Scientist: The target is a DUF4911 domain-containing protein from Flammeovirga, possibly just one domain of it, and the binder is an 81-residue minibinder. The sequences are these.

Target: MSIYHSLFDLMLGKWMLFHNKNYPSGKILKITTAWIDYLNTYQLSITIQQTEQESTLVRIPLEYDSEDYYIKLLRGSLGVLFDSKEELDEELVSQH

Starting binder: MSKREKKIAELDERIYKIQKRIIDIQLKKGKMNQKIRKLAKKKGSKKLEKKGLKKNEEDADKAAEKAIDELLKVIKELKKQ

This is the structural model for those sequences.
């Protein structure tokens, strides 16, 4: 198993609040990466479950190699992680 | 299992454990922020909230960077295998 997949596995089921306000918050269902030829960079794709019936694919193009997205995930540079929906909701209330 | 295969397995396990520790640091940071906000609200002090959140962020970032540095060394060793 690649080191990238093991990190993704650790993040699955966690709840994420992105620093970029244009991205929806919610439960992480899937994380994938792919090289995008016309952008000449990697794209990090995170599937976010907002409600039981609604999910959104968040596409984050990265300017450089795969290690950059790996470091961003490790540092929490893209957003804040929570163990539960309740903790995420508490943080959302606190920020407003 | 060969000596090389054993070494790779050991490095993979170390990487996973460090990754988990880093994720736990992120999760604990969020929990501590909520505790700080609750205490500050109880005392009616926005100054206490601001100082507490800043200190927690700095402490968590320091711990995370140390763990990330360790992680990158282990990954480098794995790539030599």
């Amino acid at each position: 198993m690649s080191i990238y997949h093991s990190l993704f596995d650790l993040m699955l089921g966690k709840w994420m609040l992105f620093h970029n306000k244009n991205y929806p918050s919610g439960k992480i269902l899937k994380i994938t990466t792919a090289w995008i030829d016309y952008l000449n960079t990697y794209q990090l794709s995170i599937t976010i479950q907002q409600t039981e019936q609604e999910s959104t694919l968040v596409r984050i193009p990265l300017e450089y190699d795969s290690e950059d997205y790996y470091i961003k995930l490790l540092r929490g540079s893209l957003g804040v992680l929570f163990d539960s929906k309740e903790e995420l909701d508490e943080e959302l209330v606190s920020q407003h | 299992m060969s000596k090389r295969e054993k070494k790779i397995a050991e490095l993979d396990e170390r990487i996973y454990k460090i990754q988990k520790r880093i994720i736990d640091i992120q999760l604990k940071k969020g929990k501590m922020n909520q505790k700080i906000r609750k205490l500050a609200k109880k005392k009616g002090s926005k100054k206490l909230e601001k100082k507490g959140l800043k200190k927690n962020e700095e402490d968590a970032d320091k711990a995370a960077e140390k763990a990330i540095d360790e992680l990158l060394k282990v990954i480098k060793e794995l790539k030599k295998q």

How does the starting design sit on the target?

Colleague: It lays two helices across the target. From here on, binder residues are called the binder's and target residues the target's.

In the binder's first helix, I15, I22, I23 and L27 form a mostly greasy stripe. They meet the target's I3, L74, L7 and L81, with L27 also reaching K14, F82 and D83. Among them, Q19 hydrogen-bonds to S6, Y70 and the backbone of I3, and Q26 hydrogen-bonds to the backbone of L73 and L74. Further along, Q34 hydrogen-bonds to the backbone of E87 and rests on E90, while K31, R37 and K38 pair with the target's acids D83, E87, E90 and E91.

The second helix adds I68, L71, L72 and I75 against I3, Y70, I71 and L74. It also has a salt bridge at each end: E65 with R75, and K79 with E67.

Scientist: How far can these descriptions be trusted?

Colleague: They're computed, not measured: a structure prediction model supplies the poses and judges each change in binding by how it rates the interface, with no lab test behind it. Whether any of these designs really binds is unknown. "The parent sequence" will mean the best design so far.

Scientist: Start with Q34L, in the first helix near the target's E87 and E90. Is the interaction with the target likely to be reinforced by it?

Colleague: Yes, the prediction is that it's reinforced, so L34 joins the parent sequence. Q34 hydrogen-bonds to the backbone of E87 and rests on E90. L34 gives up that hydrogen bond but lies against F82, E87, E90 and E91. A plausible reason is that a nonpolar side chain suits the exposed ring of F82 better than a polar one.

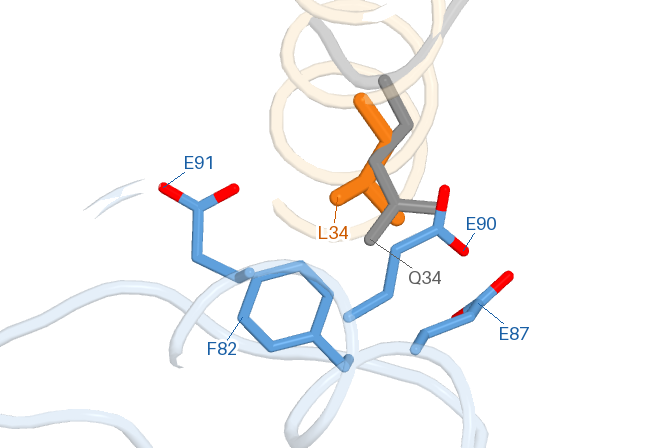
Close-up of Q34L, with the old side chain in gray, the new one in orange and the target's F82, E87, E90 and E91 in blue. Each close-up shows one of several predicted models, with close polar atoms joined by dashes; the discussion ignores those that don't recur across predictions.

Scientist: Next is Q26N, in the middle of the first helix. How's binding affected?

Colleague: Negatively, according to the prediction, so the parent sequence keeps Q26. Q26 hydrogen-bonds to the backbone of the target's L73 and L74 and also touches L81. N26 keeps only the hydrogen bond to L74. Asparagine carries the same amide on a shorter side chain, so it probably can't reach everything glutamine does.

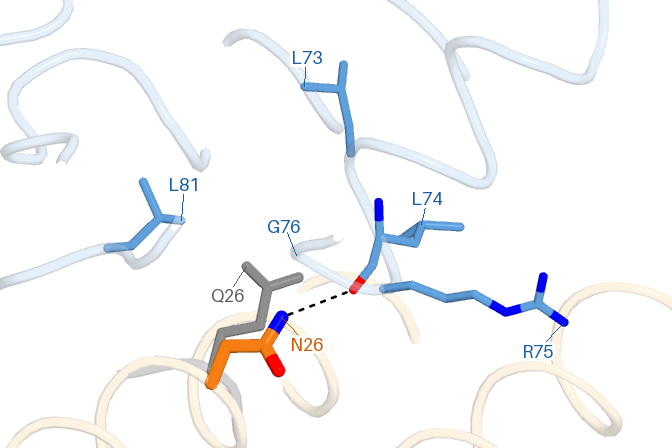
Close-up of Q26N beside the target's L73, L74, R75, G76 and L81.

Scientist: Over to the second helix, where L71 sits against the target's Y70 and L74. Would the L71Y mutant be a stronger or a weaker candidate for binding the target?

Colleague: Weaker, by the model's estimate, and the parent sequence stands. Y71 still meets Y70 and L74, but its neighbours suffer: Q26 loses L81, L72 loses I71 and I75 loses Y70. Q19 does pick up a hydrogen bond to the backbone of L7. The larger tyrosine may be crowding the surrounding contacts.

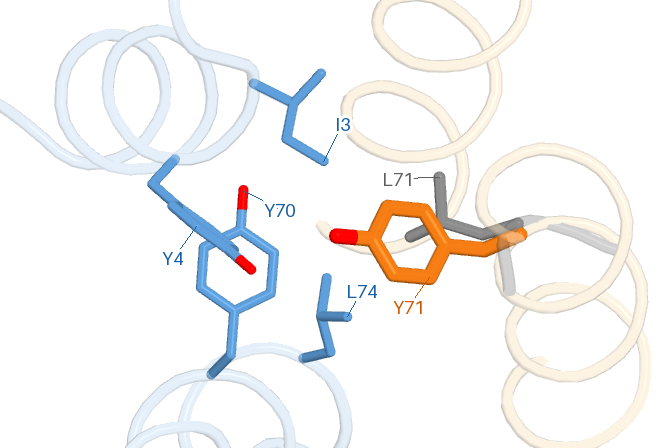
Close-up of L71Y with the target's I3, Y4, Y70 and L74.

Scientist: L78M is near the end of the same helix. Does it weaken the interaction between the binder and the target?

Colleague: No, the interaction is predicted to be essentially unaffected, and the parent sequence doesn't change. L78 only grazes the target's I3, and M78 makes no lasting contact at all. With so little contact to begin with, there is probably little to lose.

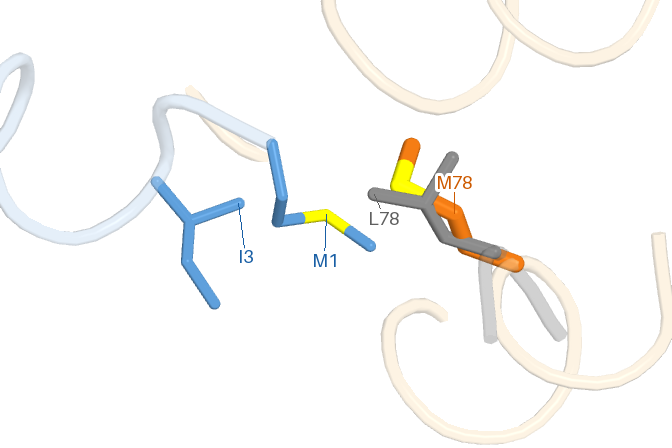
Close-up of L78M near the target's M1 and I3.

Scientist: Back to position 71, this time with a smaller side chain. If you tried L71V in the binder, what outcome for binding would you anticipate?

Colleague: Essentially no change is predicted, so L71 stays in the parent sequence. Where L71 rests firmly on Y70 and L74, V71 touches both only lightly. Valine is smaller but still nonpolar, and that seems to be enough here. Position 71 apparently doesn't need a tight fit.

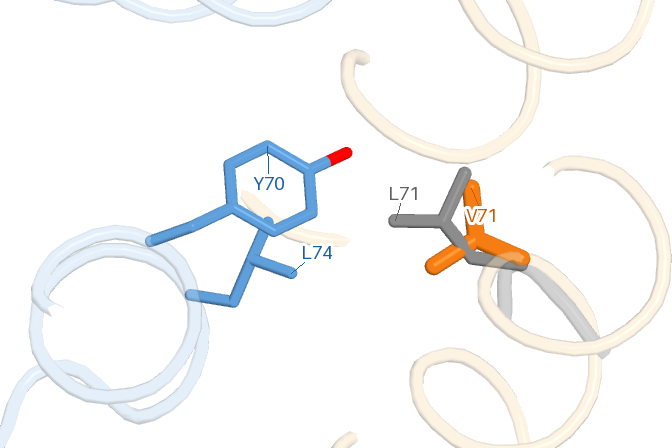
Close-up of L71V with the target's Y70 and L74.

Scientist: One turn further along is I75, which sits on the target's I3 and Y70. Is the interaction likely to be reinforced by I75M?

Colleague: No, it's predicted to be left as is, and I75 remains. M75 covers the same two residues, although nearby L72 loses its contact with I71. Both side chains are nonpolar and of similar bulk, which probably explains the even result.

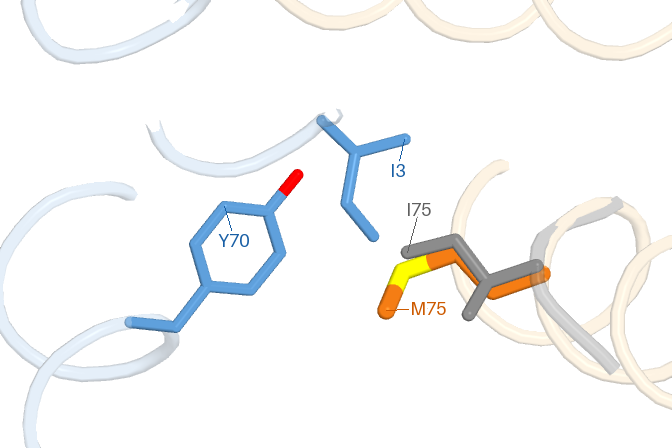
Close-up of I75M against the target's I3 and Y70.

Scientist: Now I23Y, on the first helix, where I23 meets the target's L7, M11 and L81. How's binding affected?

Colleague: Negatively, and by a large margin in the prediction, so the parent sequence keeps I23. Y23 doesn't lack contacts: it hydrogen-bonds to the backbone of L10 and touches L10, M11, K14 and L81. But it loses L7. Around it, Q26 trades its hydrogen bond to the backbone of L73 for one to R75 and loses L81, while L27 loses K14. Tyrosine is probably too large and too polar for this greasy spot.

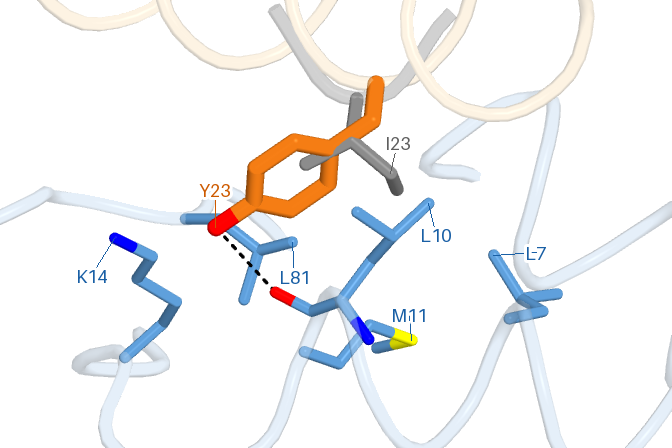
Close-up of I23Y among the target's L7, L10, M11, K14 and L81.

Scientist: K31 pairs with two of the target's acids, D83 and E87. Would the K31L mutant be a stronger or a weaker candidate for binding the target?

Colleague: Neither; the two are predicted to be equivalent, and K31 stays. L31 gives up both salt bridges and merely brushes E87. The model seems to give those charge pairs little weight, perhaps because lysine must shed water to form them.

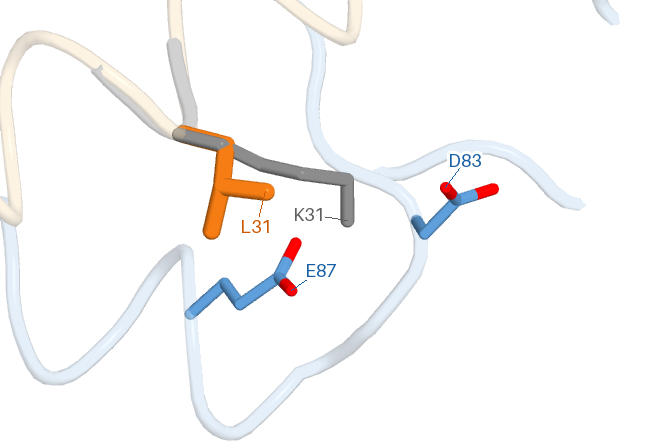
Close-up of K31L with the target's D83 and E87.

Scientist: K79 is another charged position, paired with the target's E67. Does K79R weaken the interaction between the binder and the target?

Colleague: No, the prediction shows it essentially unaffected, and the parent sequence keeps K79. R79 makes the same salt bridge with E67. Both side chains are long and positively charged, so the swap likely preserves what matters.

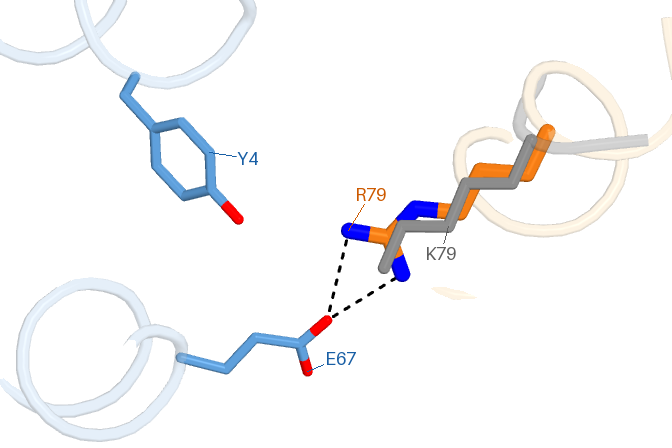
Close-up of K79R near the target's Y4 and E67.

Scientist: G30 has no side chain, and it lies close to the target's V80, L81 and F82. If you tried G30A in the binder, what outcome for binding would you anticipate?

Colleague: An improvement is predicted, and A30 joins L34 in the parent sequence. G30 only skims those three residues, while A30 settles against F82. There are costs: Q26 loses L81, and L34 loses F82. The likely benefit is a small nonpolar group facing F82 where glycine offers none.

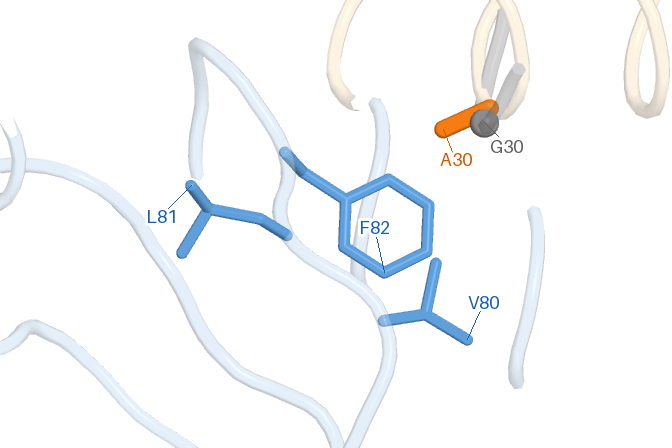
Close-up of G30A beside the target's V80, L81 and F82.

Scientist: With A30 and L34 both in place, consider I22V, facing the target's L74. Is the interaction likely to be reinforced?

Colleague: No, it's likely left as is, on the model's reckoning, so I22 stays. V22 still rests on L74. Valine is only slightly smaller than isoleucine and just as nonpolar, which fits the lack of change.

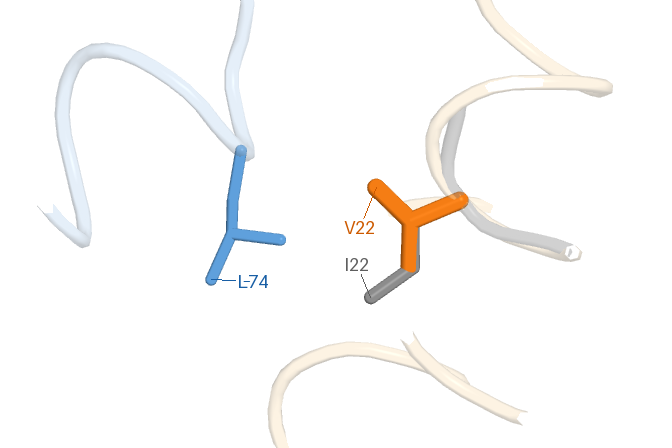
Close-up of I22V with the target's L74.

Scientist: The same exchange is possible at the start of the stripe, where I15 meets the target's I3. How's binding affected by I15V?

Colleague: It isn't, really, as far as the prediction shows, and the parent sequence keeps I15. V15 maintains the contact with I3. As at position 22, the shape and polarity are probably close enough for the two to be interchangeable.

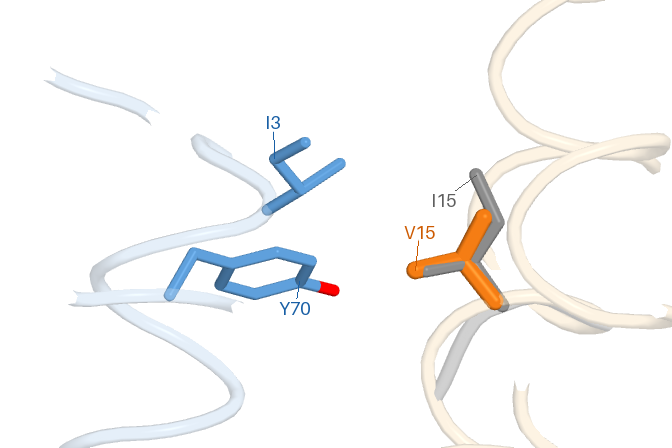
Close-up of I15V near the target's I3 and Y70.

Scientist: Position 30 could hold something longer than alanine. Would the A30M mutant be a stronger or a weaker candidate for binding the target?

Colleague: Neither; it's predicted to be about equal, so A30 remains. M30 touches V80 as well as F82, and R37 gains S94. Against that, I23 loses both M11 and L81. The extra reach of a larger side chain seems to be paid for by its neighbour.

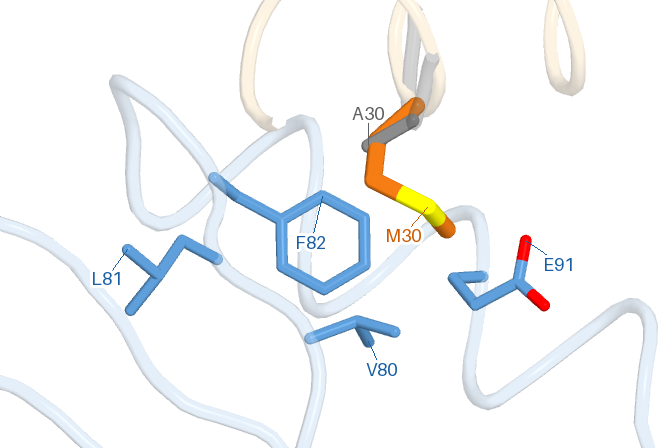
Close-up of A30M with the target's V80, L81, F82 and E91.

Scientist: Q19 hydrogen-bonds to the target's S6, Y70 and the backbone of I3, and rests on L7. Does Q19E weaken the interaction between the binder and the target?

Colleague: No, it's predicted to be essentially unaffected, and Q19 stays. E19 keeps S6, Y70 and L7, and lies closer against Y70, but loses the hydrogen bond to the backbone of I3. Elsewhere, L78 gains I3 while K79 loses its salt bridge with E67. Glutamate is almost the same size as glutamine, so most contacts survive, and the gains and losses may roughly cancel.

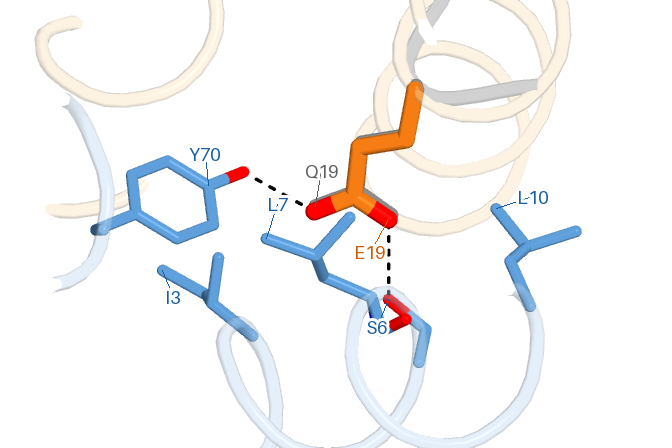
Close-up of Q19E among the target's I3, S6, L7, L10 and Y70.

Scientist: Leucine is another larger choice at position 30. If you tried A30L in the binder, what outcome for binding would you anticipate?

Colleague: A decline is predicted, and A30 holds its place. L30, like M30, reaches both V80 and F82, brings R37 onto S94, and costs I23 its contacts with M11 and L81. Here Q26 also loses its hydrogen bond to the backbone of L73. That additional loss may be what separates leucine from methionine.

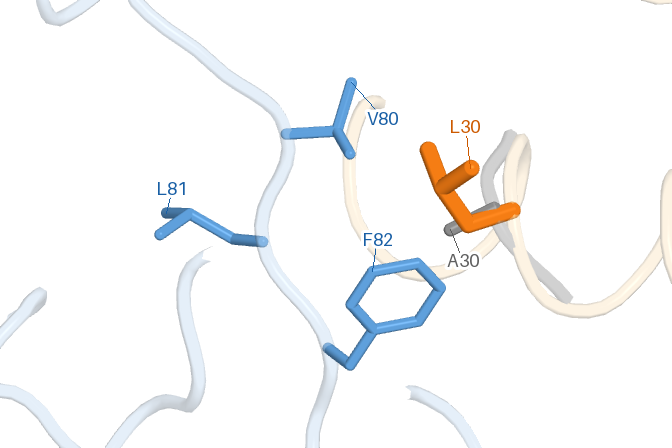
Close-up of A30L with the target's V80, L81 and F82.

Scientist: L34Q restores the original residue at position 34, now with A30 alongside. Is the interaction likely to be reinforced?

Colleague: No, the prediction leaves it as is, and L34 stays in the parent sequence. L34 rests on E87, E90 and E91. Q34 instead hydrogen-bonds to E91 and to the backbone of E87, and still touches E90. So leucine's earlier advantage doesn't show once A30 is present, perhaps because L34 no longer touches F82 there.

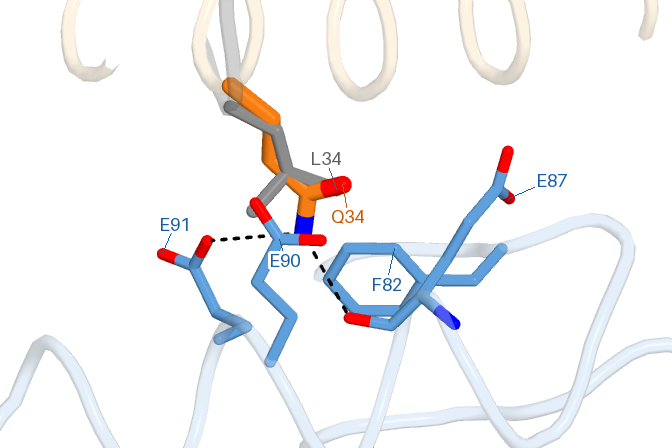
Close-up of L34Q near the target's F82, E87, E90 and E91.

Scientist: Which design comes out best overall?

Colleague: The parent sequence carrying Q34L/G30A, predicted to bind far more strongly than the starting design.

Best design: MSKREKKIAELDERIYKIQKRIIDIQLKKAKMNLKIRKLAKKKGSKKLEKKGLKKNEEDADKAAEKAIDELLKVIKELKKQ

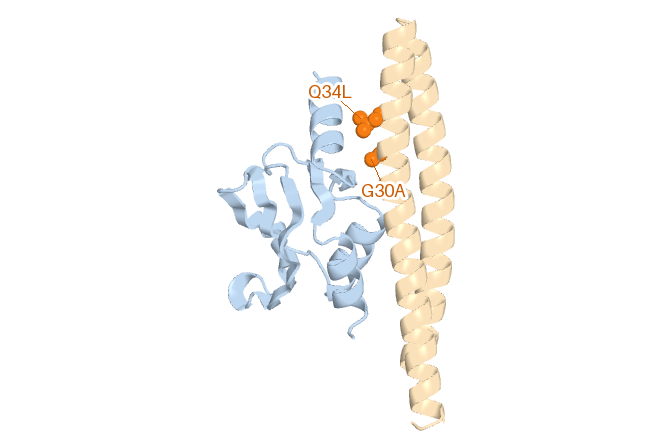
The whole final complex, with the target in pale blue, the binder in pale orange and the side chains that differ from the start as orange spheres.

Scientist: So what does this target want from a binder?

Colleague: The predictions favor a greasy stripe along the first helix, at I15, I22, I23 and L27, facing the target's I3, L74, L7, M11 and L81. Valine serves as well as isoleucine at 15 and 22, but tyrosine at 23 is the costliest substitution tried. L27 is untested, though its contacts suggest keeping it nonpolar.

Within that stripe, position 26 wants glutamine's full length to reach the backbone of L73 and L74. Position 19 accepts glutamine or glutamate. Position 30 wants a small nonpolar side chain against F82: alanine beats glycine, methionine adds nothing and leucine hurts.

On the second helix, 71 and 75 want nonpolar side chains of modest size. Valine is tolerated at 71 and methionine at 75, but tyrosine at 71 is not.

The charged rim is more forgiving. K31 can become leucine without a predicted penalty, and K79 can become arginine. R37, K38 and E65 match nearby opposite charges, but no substitution tests them. Position 34 remains open: leucine helps beside G30 but only equals glutamine beside A30.

Above all, avoid bulky side chains where they disturb good neighbours. New contacts at one position don't guarantee a better predicted interface.